Side-chain swaps in a minibinder against an AlpA family phage regulatory protein

The target is an AlpA family phage regulatory protein.

Target sequence: MSEKQSRLLDLKAVELKTSLPKSTIYDWIRTGYFPPSILFGEGKRKIARWLESDIDCWIEKHRMAS

Starting binder sequence: HHQQEQEDEDDFELNIATALMYLENGMFAKGLSQLKEVVDIAKNSSQKNIRRRYPRLKRLYKRWKRIAKRAVASGLGAAALAQ

Folding the sequences together gives this model.
């Protein structure tokens, strides 16, 4: 079976992968331009993660469109 | 020291950004549910930087509740809220 979705990325990993500063990531999520994070949490803590495949898809989409 | 506080603030900001994205795209039920959680986190947080955000977030939540109610009253918002 082919590898599908392998990893959850935190904000640091996404910053590294995209070279976008976190303030830009926040703003672009807000406007719908960048994929939103998935929220995980039991109880009072929520953590934000992305599927690496979603980030890869976003990068490819914008590479092709430019 | 500051590492945990910064990570909590980063996650908090991501939570807000995602809630607003849903709301601005007409996904009112999902966006309001998530924004309500953000308001509750800010209300109860032990971190001063997060807790001080509570008044503005509560006002933002009330504003979006009113927007969603107006959309439902128009009849068009019922389908959008099914998201």
């Amino acid at each position: 079976m082919s590898e599908k979705q392998s990893r959850l990325l935190d904000l640091k990993a996404v910053e590294l992968k995209t070279s976008l500063p976190k303030s830009t990531i926040y703003d672009w999520i807000r406007t719908g331009y960048f994929p939103p994070s998935i929220l995980f949490g039991e109880g009072k803590r929520k953590i934000a993660r992305w599927l690496e495949s979603d980030i890869d898809c976003w990068i490819e989409k914008h590479r092709m469109a430019s | 020291h500051h590492q945990q506080e910064q990570e909590d603030e980063d996650d908090f900001e991501l939570n807000i950004a995602t809630a607003l994205m849903y709301l601005e795209n007409g996904m009112f039920a999902k966006g309001l549910s998530q924004l309500k959680e953000v308001v509750d986190i800010a209300k109860n947080s032990s971190q001063k930087n997060i807790r001080r955000r509570y008044p503005r977030l509560k006002r933002l939540y009330k504003r979006w509740k009113r927007i969603a109610k107006r959309a439902v009253a128009s009849g068009l918002g019922a389908a959008a809220l099914a998201q």

All structures and binding outcomes described here are computed predictions, and none has been measured experimentally.

The first candidate, D10E+L14N+T18V, is predicted to weaken binding. In the starting binder's first helix, Asp10 touches target Leu11, forms a salt bridge with Lys22 and hydrogen-bonds to Tyr26. Binder Leu14 lies against target Leu11, Tyr26, Ala48 and Trp50, and binder Thr18 against target Pro36. The variant cannot be placed reliably. A polar asparagine may suit the nonpolar patch poorly, but the swaps are not separated.

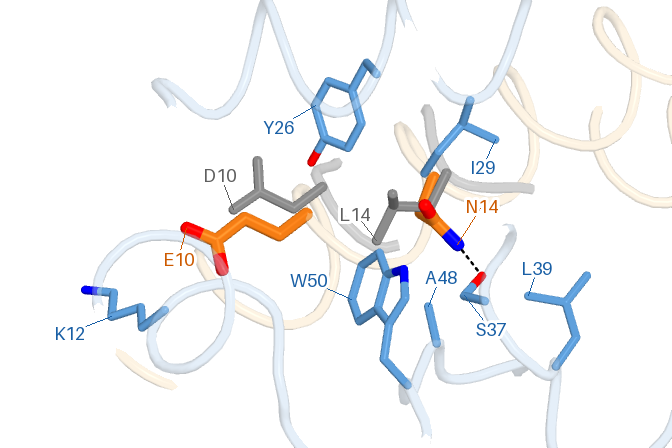
L14N and D10E near target Tyr26, Ala48 and Trp50, with old side chains gray, new ones orange and target residues blue. Each close-up shows one of several predicted models, with close polar atoms joined by dashes; the description keeps to bonds found in a majority of the models.

D8E+E37I is strongly favored by the calculation and becomes the current lead. On the binder's second helix, Glu37 had formed a salt bridge with target Lys46. Ile37 instead rests against target Leu39 and Lys46, and binder Ile41 now meets that lysine too. Binder position 8 makes no lasting contact before or after. Nonpolar packing against leucine and the lysine's hydrocarbon stem is a plausible explanation, although neither swap is tested alone.

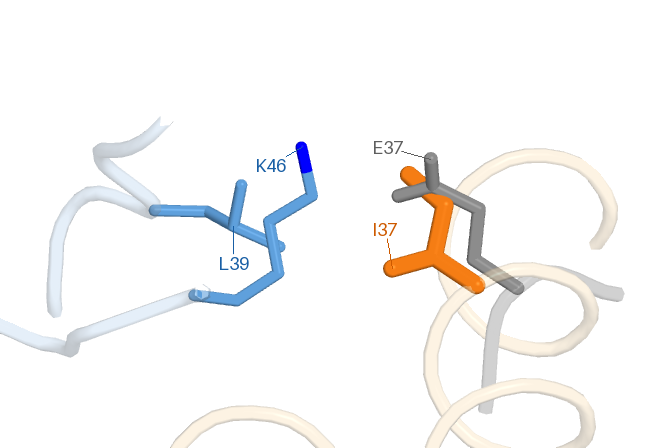
E37I beside target Leu39 and Lys46.

L14A is predicted to strengthen binding and is carried forward. Binder Ala14 gives up target Leu11 and Ala48, keeps Tyr26 and Trp50, and gains a backbone hydrogen bond with Ser37. The hydrogen bond between binder Asp10 and target Tyr26 now involves backbone. The smaller side chain may let the helix settle closer to the target.

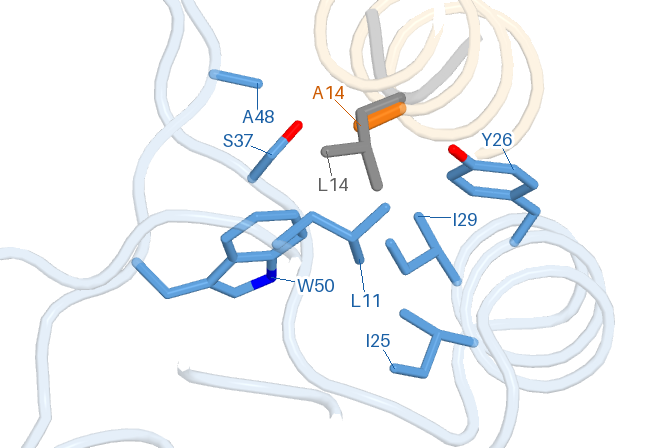
L14A among target Leu11, Tyr26, Ser37, Ala48 and Trp50.

S46D is predicted to be harmless but no help, so the current lead stands. Neither serine nor aspartate at this binder loop position holds a contact with the target, consistent with the added charge having little effect.

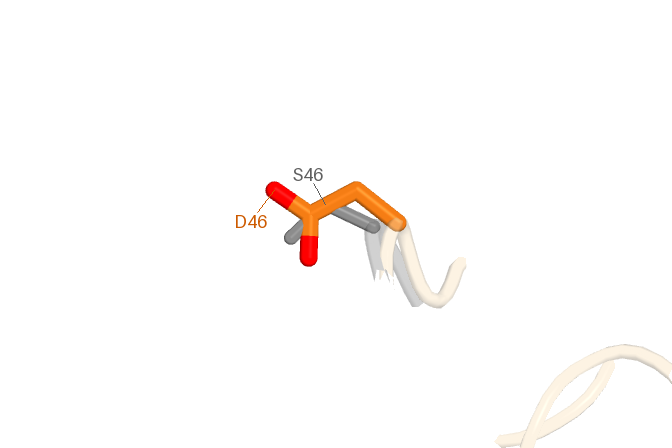
S46D, with no target residue near enough to be drawn.

The calculation strongly disfavors D10Y+D11Q. In the current lead, binder Asp10 pairs with target Lys22. Binder Asp11 lies on target Ile47 and Ala48, hydrogen-bonds to the Ala48 backbone and forms a salt bridge with Arg49. No dependable complex emerges for the candidate, possibly because both swaps remove negative charges that face basic residues.

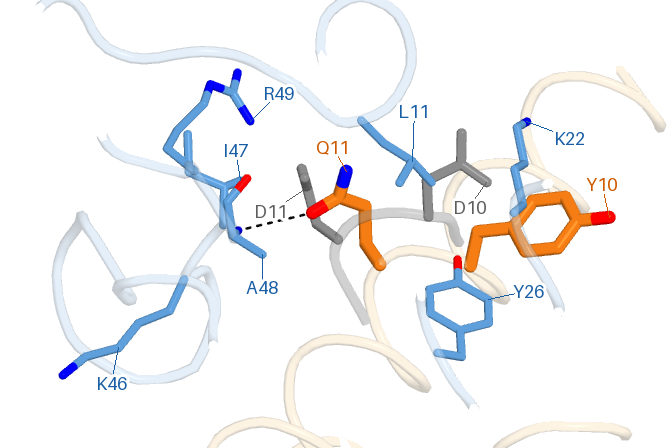
D11Q and D10Y near target Lys22, Tyr26, Ile47, Ala48 and Arg49.

Q6E+A14Q+M21G is predicted to diminish binding sharply. Beforehand, binder Gln6 only grazes target Lys22, binder Ala14 fits against target Tyr26 and Trp50, and binder Met21 covers target Ile29, Arg30 and Pro36. The new arrangement is uncertain. Glutamine could crowd the alanine's site, while glycine removes the methionine's packing surface and tends to destabilize helices.

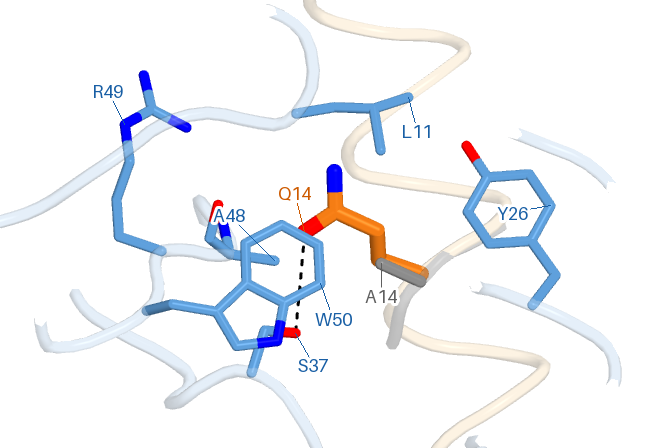
A14Q near target Tyr26, Ser37 and Trp50.

V38I+I41T+S46D is predicted to boost binding, and all three swaps enter the current lead. Binder Ile38 brushes target Leu39, where valine had no stable contact, and binder Thr41 retains the packing on target Lys46. Binder Asp46, which made no difference alone, now forms a salt bridge with target Lys44. In the first helix, Asp10 adds packing on target Lys22 and Asn15 gains a hydrogen bond to the target Ile47 backbone, while Asp11 loses its bond to the target Ala48 backbone. This comparison alone cannot assign the gain to one swap.

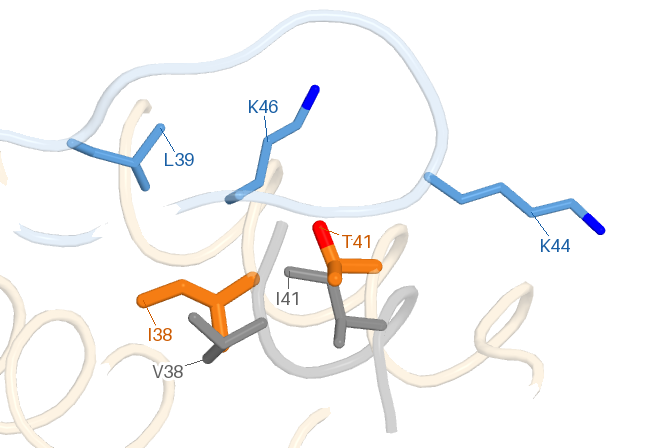
I41T and V38I with target Leu39, Lys44 and Lys46.

N44S leaves predicted binding about the same and is not kept. Both side chains at this position in the binder's second helix only skim target Lys44, so there seems to be little to gain or lose.

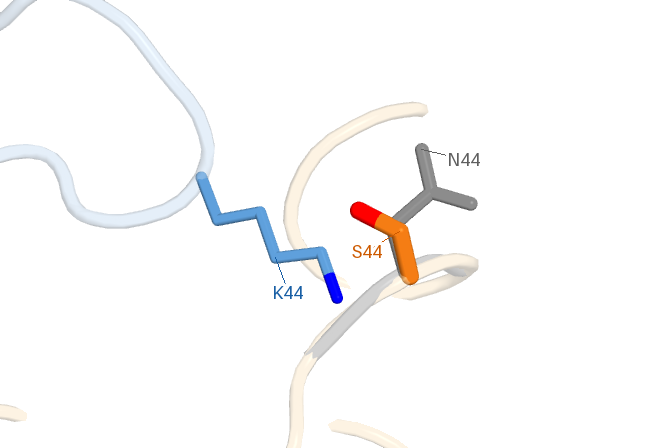
N44S next to target Lys44.

T18A+Y22V is predicted to be very harmful. Binder Thr18 sits on target Pro36 and hydrogen-bonds to both the backbone and side chain of Ser37, whereas binder Tyr22 has only a glancing contact with that proline. The candidate has no trustworthy bound position. Loss of the threonine hydroxyl is a reasonable suspect, though the valine may also contribute.

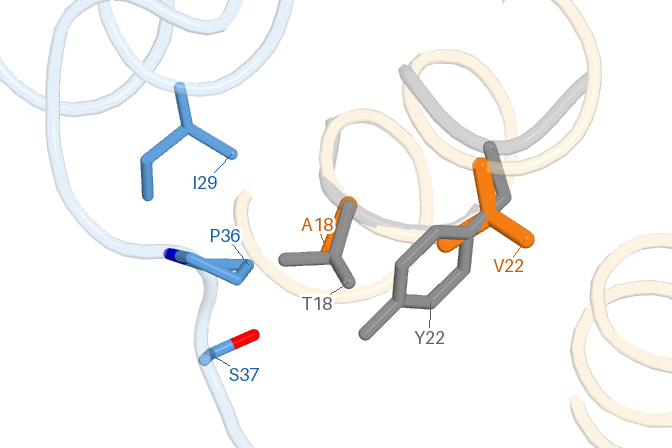
T18A and Y22V, overlaid on the earlier design's pose, near target Ile29, Pro36 and Ser37.

D10P+D11E+A14S is heavily disfavored by the calculation. The swaps alter binder residues that meet target Leu11, Lys22, Tyr26, Ser37, Ile47, Ala48 and Trp50, and the resulting contacts cannot be resolved. Proline removes the charge facing target Lys22 and can distort a helix, glutamate lengthens a packed side chain, and serine brings a hydroxyl to an aromatic patch. Any of these could matter.

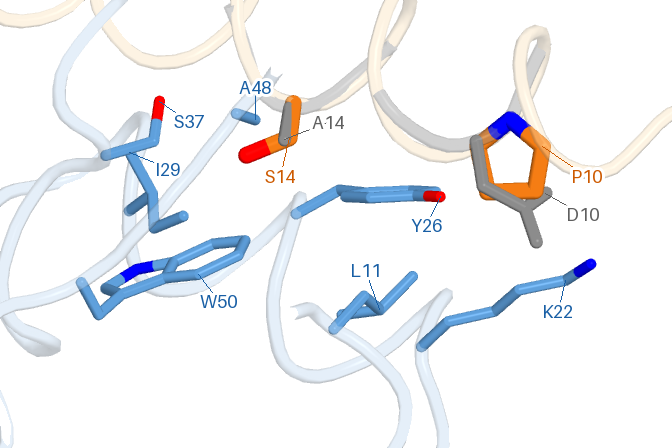
D10P and A14S, superimposed on the earlier design's pose, near target Lys22, Tyr26 and Trp50.

The reversion T41I is predicted to weaken binding, so the binder keeps Thr41. Either residue lies against target Lys46. With isoleucine, however, binder Ile37 loses target Leu39 and binder Asp10 loses its packing on target Lys22, although binder Asp11 recovers its hydrogen bond to the target Ala48 backbone. This isolates a benefit of threonine, perhaps because a polar residue beside the lysine lets both helices seat better.

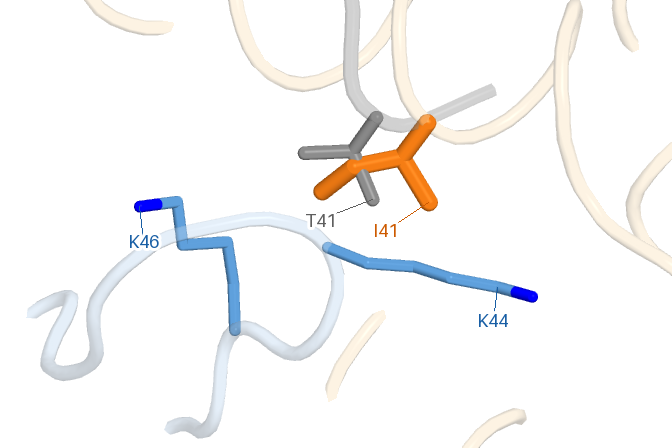
T41I beside target Lys44 and Lys46.

For Q6Y+D10Y, predicted binding is greatly diminished. Binder Gln6 has only marginal contact with target Lys22, but binder Asp10 forms a salt bridge with it and also meets target Leu11 and Tyr26. The variant finds no convincing placement. Lost charge pairing or added aromatic bulk may be responsible.

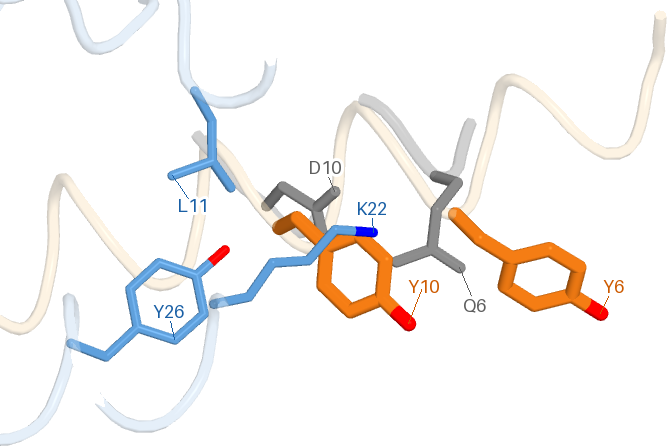
D10Y and Q6Y near target Leu11, Lys22 and Tyr26.

N15H is predicted to be very harmful on its own. Binder Asn15 hydrogen-bonds to target Ser37 and the Ile47 backbone while nestling against Leu39 and Ala48. Histidine keeps only the contact with target Leu39, and binder Thr41 loses target Lys46. The larger ring apparently cannot reproduce the compact amide's bridge between two target segments.

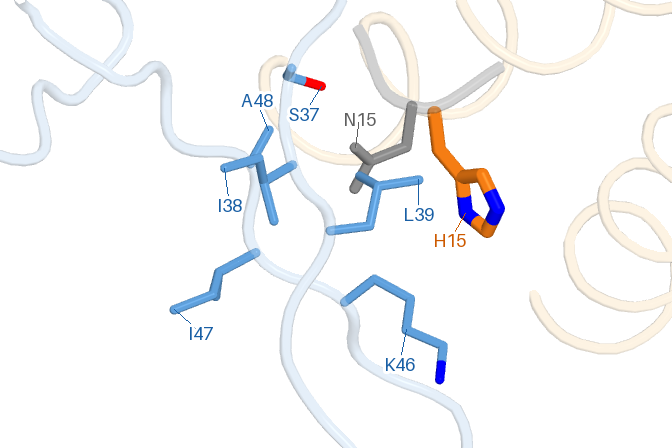
N15H among target Ser37, Leu39, Ile47 and Ala48.

T41E is neutral in the calculation, and the current lead is unchanged. Binder Glu41 still lies against target Lys46 and adds a hydrogen bond to its backbone, without an evident net gain. Taken with the isoleucine result, this suggests that the site suits polar residues of different lengths.

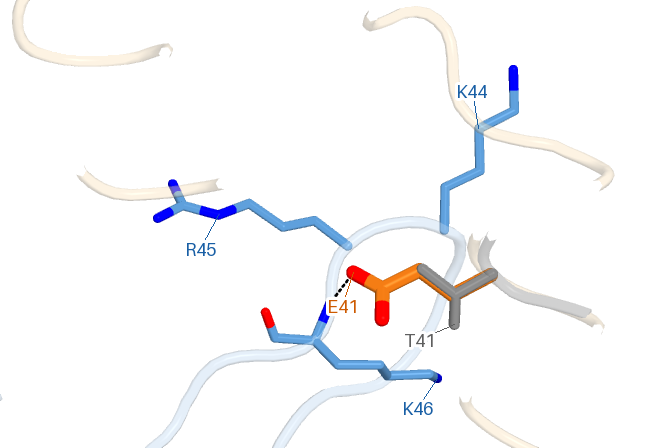
T41E with target Lys44, Arg45 and Lys46.

D10E+D11E+A14M is predicted to weaken binding severely. The current lead's contacts with target Lys22, Ile47, Ala48, Tyr26 and Trp50 cannot be followed in the variant, whose docking is uncertain. Both acidic charges are preserved, so charge alone appears insufficient. All three binder side chains grow longer and may no longer fit this closely packed face.

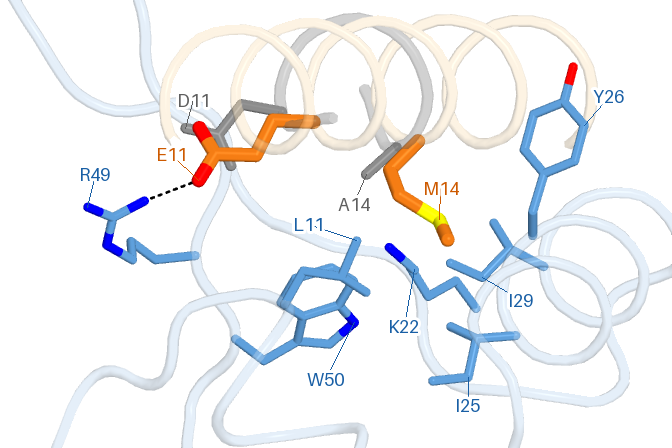
A14M and D11E near target Leu11, Tyr26, Arg49 and Trp50.

The calculation strongly disfavors N15K. The hydrogen bonds from binder Asn15 to target Ser37 and Ile47 have no identifiable replacement, since no reliable complex is obtained. Lysine is long and charged, and its side chain cannot accept a hydrogen bond. As with histidine, the likely problem is loss of the short amide's fit.

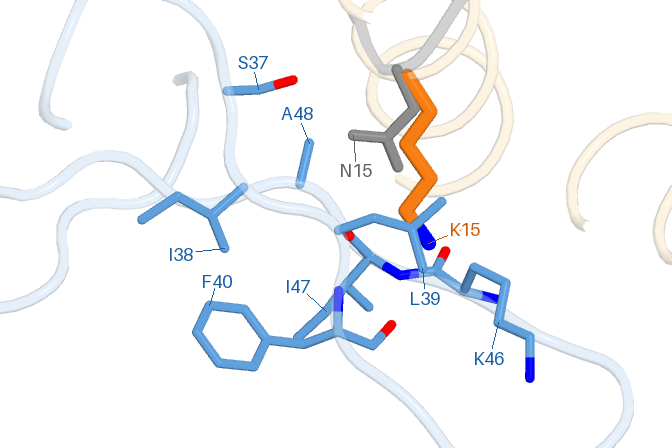
N15K, laid over the earlier design's pose, near target Ser37, Leu39, Ile47 and Ala48.

The best design overall carries D8E+L14A+E37I+V38I+I41T+S46D. It is strongly favored over the start, and its interface is predicted with confidence.

Final binder sequence: HHQQEQEEEDDFEANIATALMYLENGMFAKGLSQLKIIVDTAKNSDQKNIRRRYPRLKRLYKRWKRIAKRAVASGLGAAALAQ

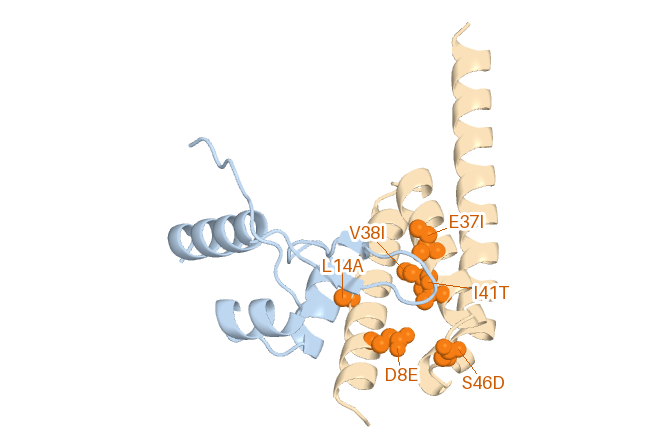
The final complex, with the target pale blue, the binder pale orange and side chains that differ from the start as orange spheres.

The predictions favor a binder whose first helix carries most of the interface through short, closely fitting side chains. Alanine is preferred to leucine at binder position 14, against target Tyr26 and Trp50, and asparagine is preferred at 15, bridging target Ser37 and the Ile47 backbone. Single swaps support both choices. Combined swaps suggest keeping binder Asp10 opposite target Lys22, Asp11 against target Ile47 and Ala48, and the Thr18 hydroxyl beside target Ser37. Farther along, nonpolar binder Ala17, Leu20 and Met21 cover the surface formed by target Tyr26, Ile29, Arg30 and Pro36.

On the binder's second helix, the favored pattern is a hydrophobic residue at 37, against target Leu39 and Lys46, with threonine or glutamate at 41. Acidic binder Glu8, Glu24 and Asp46 meet target Arg45, Arg30 and Lys44, respectively, although their individual benefit is not established. The predictions argue against histidine or lysine at binder position 15 and isoleucine at 41. On the less direct evidence of combined swaps, they also discourage enlarging binder positions 10, 11 and 14, removing the charges at 10 and 11, or trimming the side chains at 18 and 21.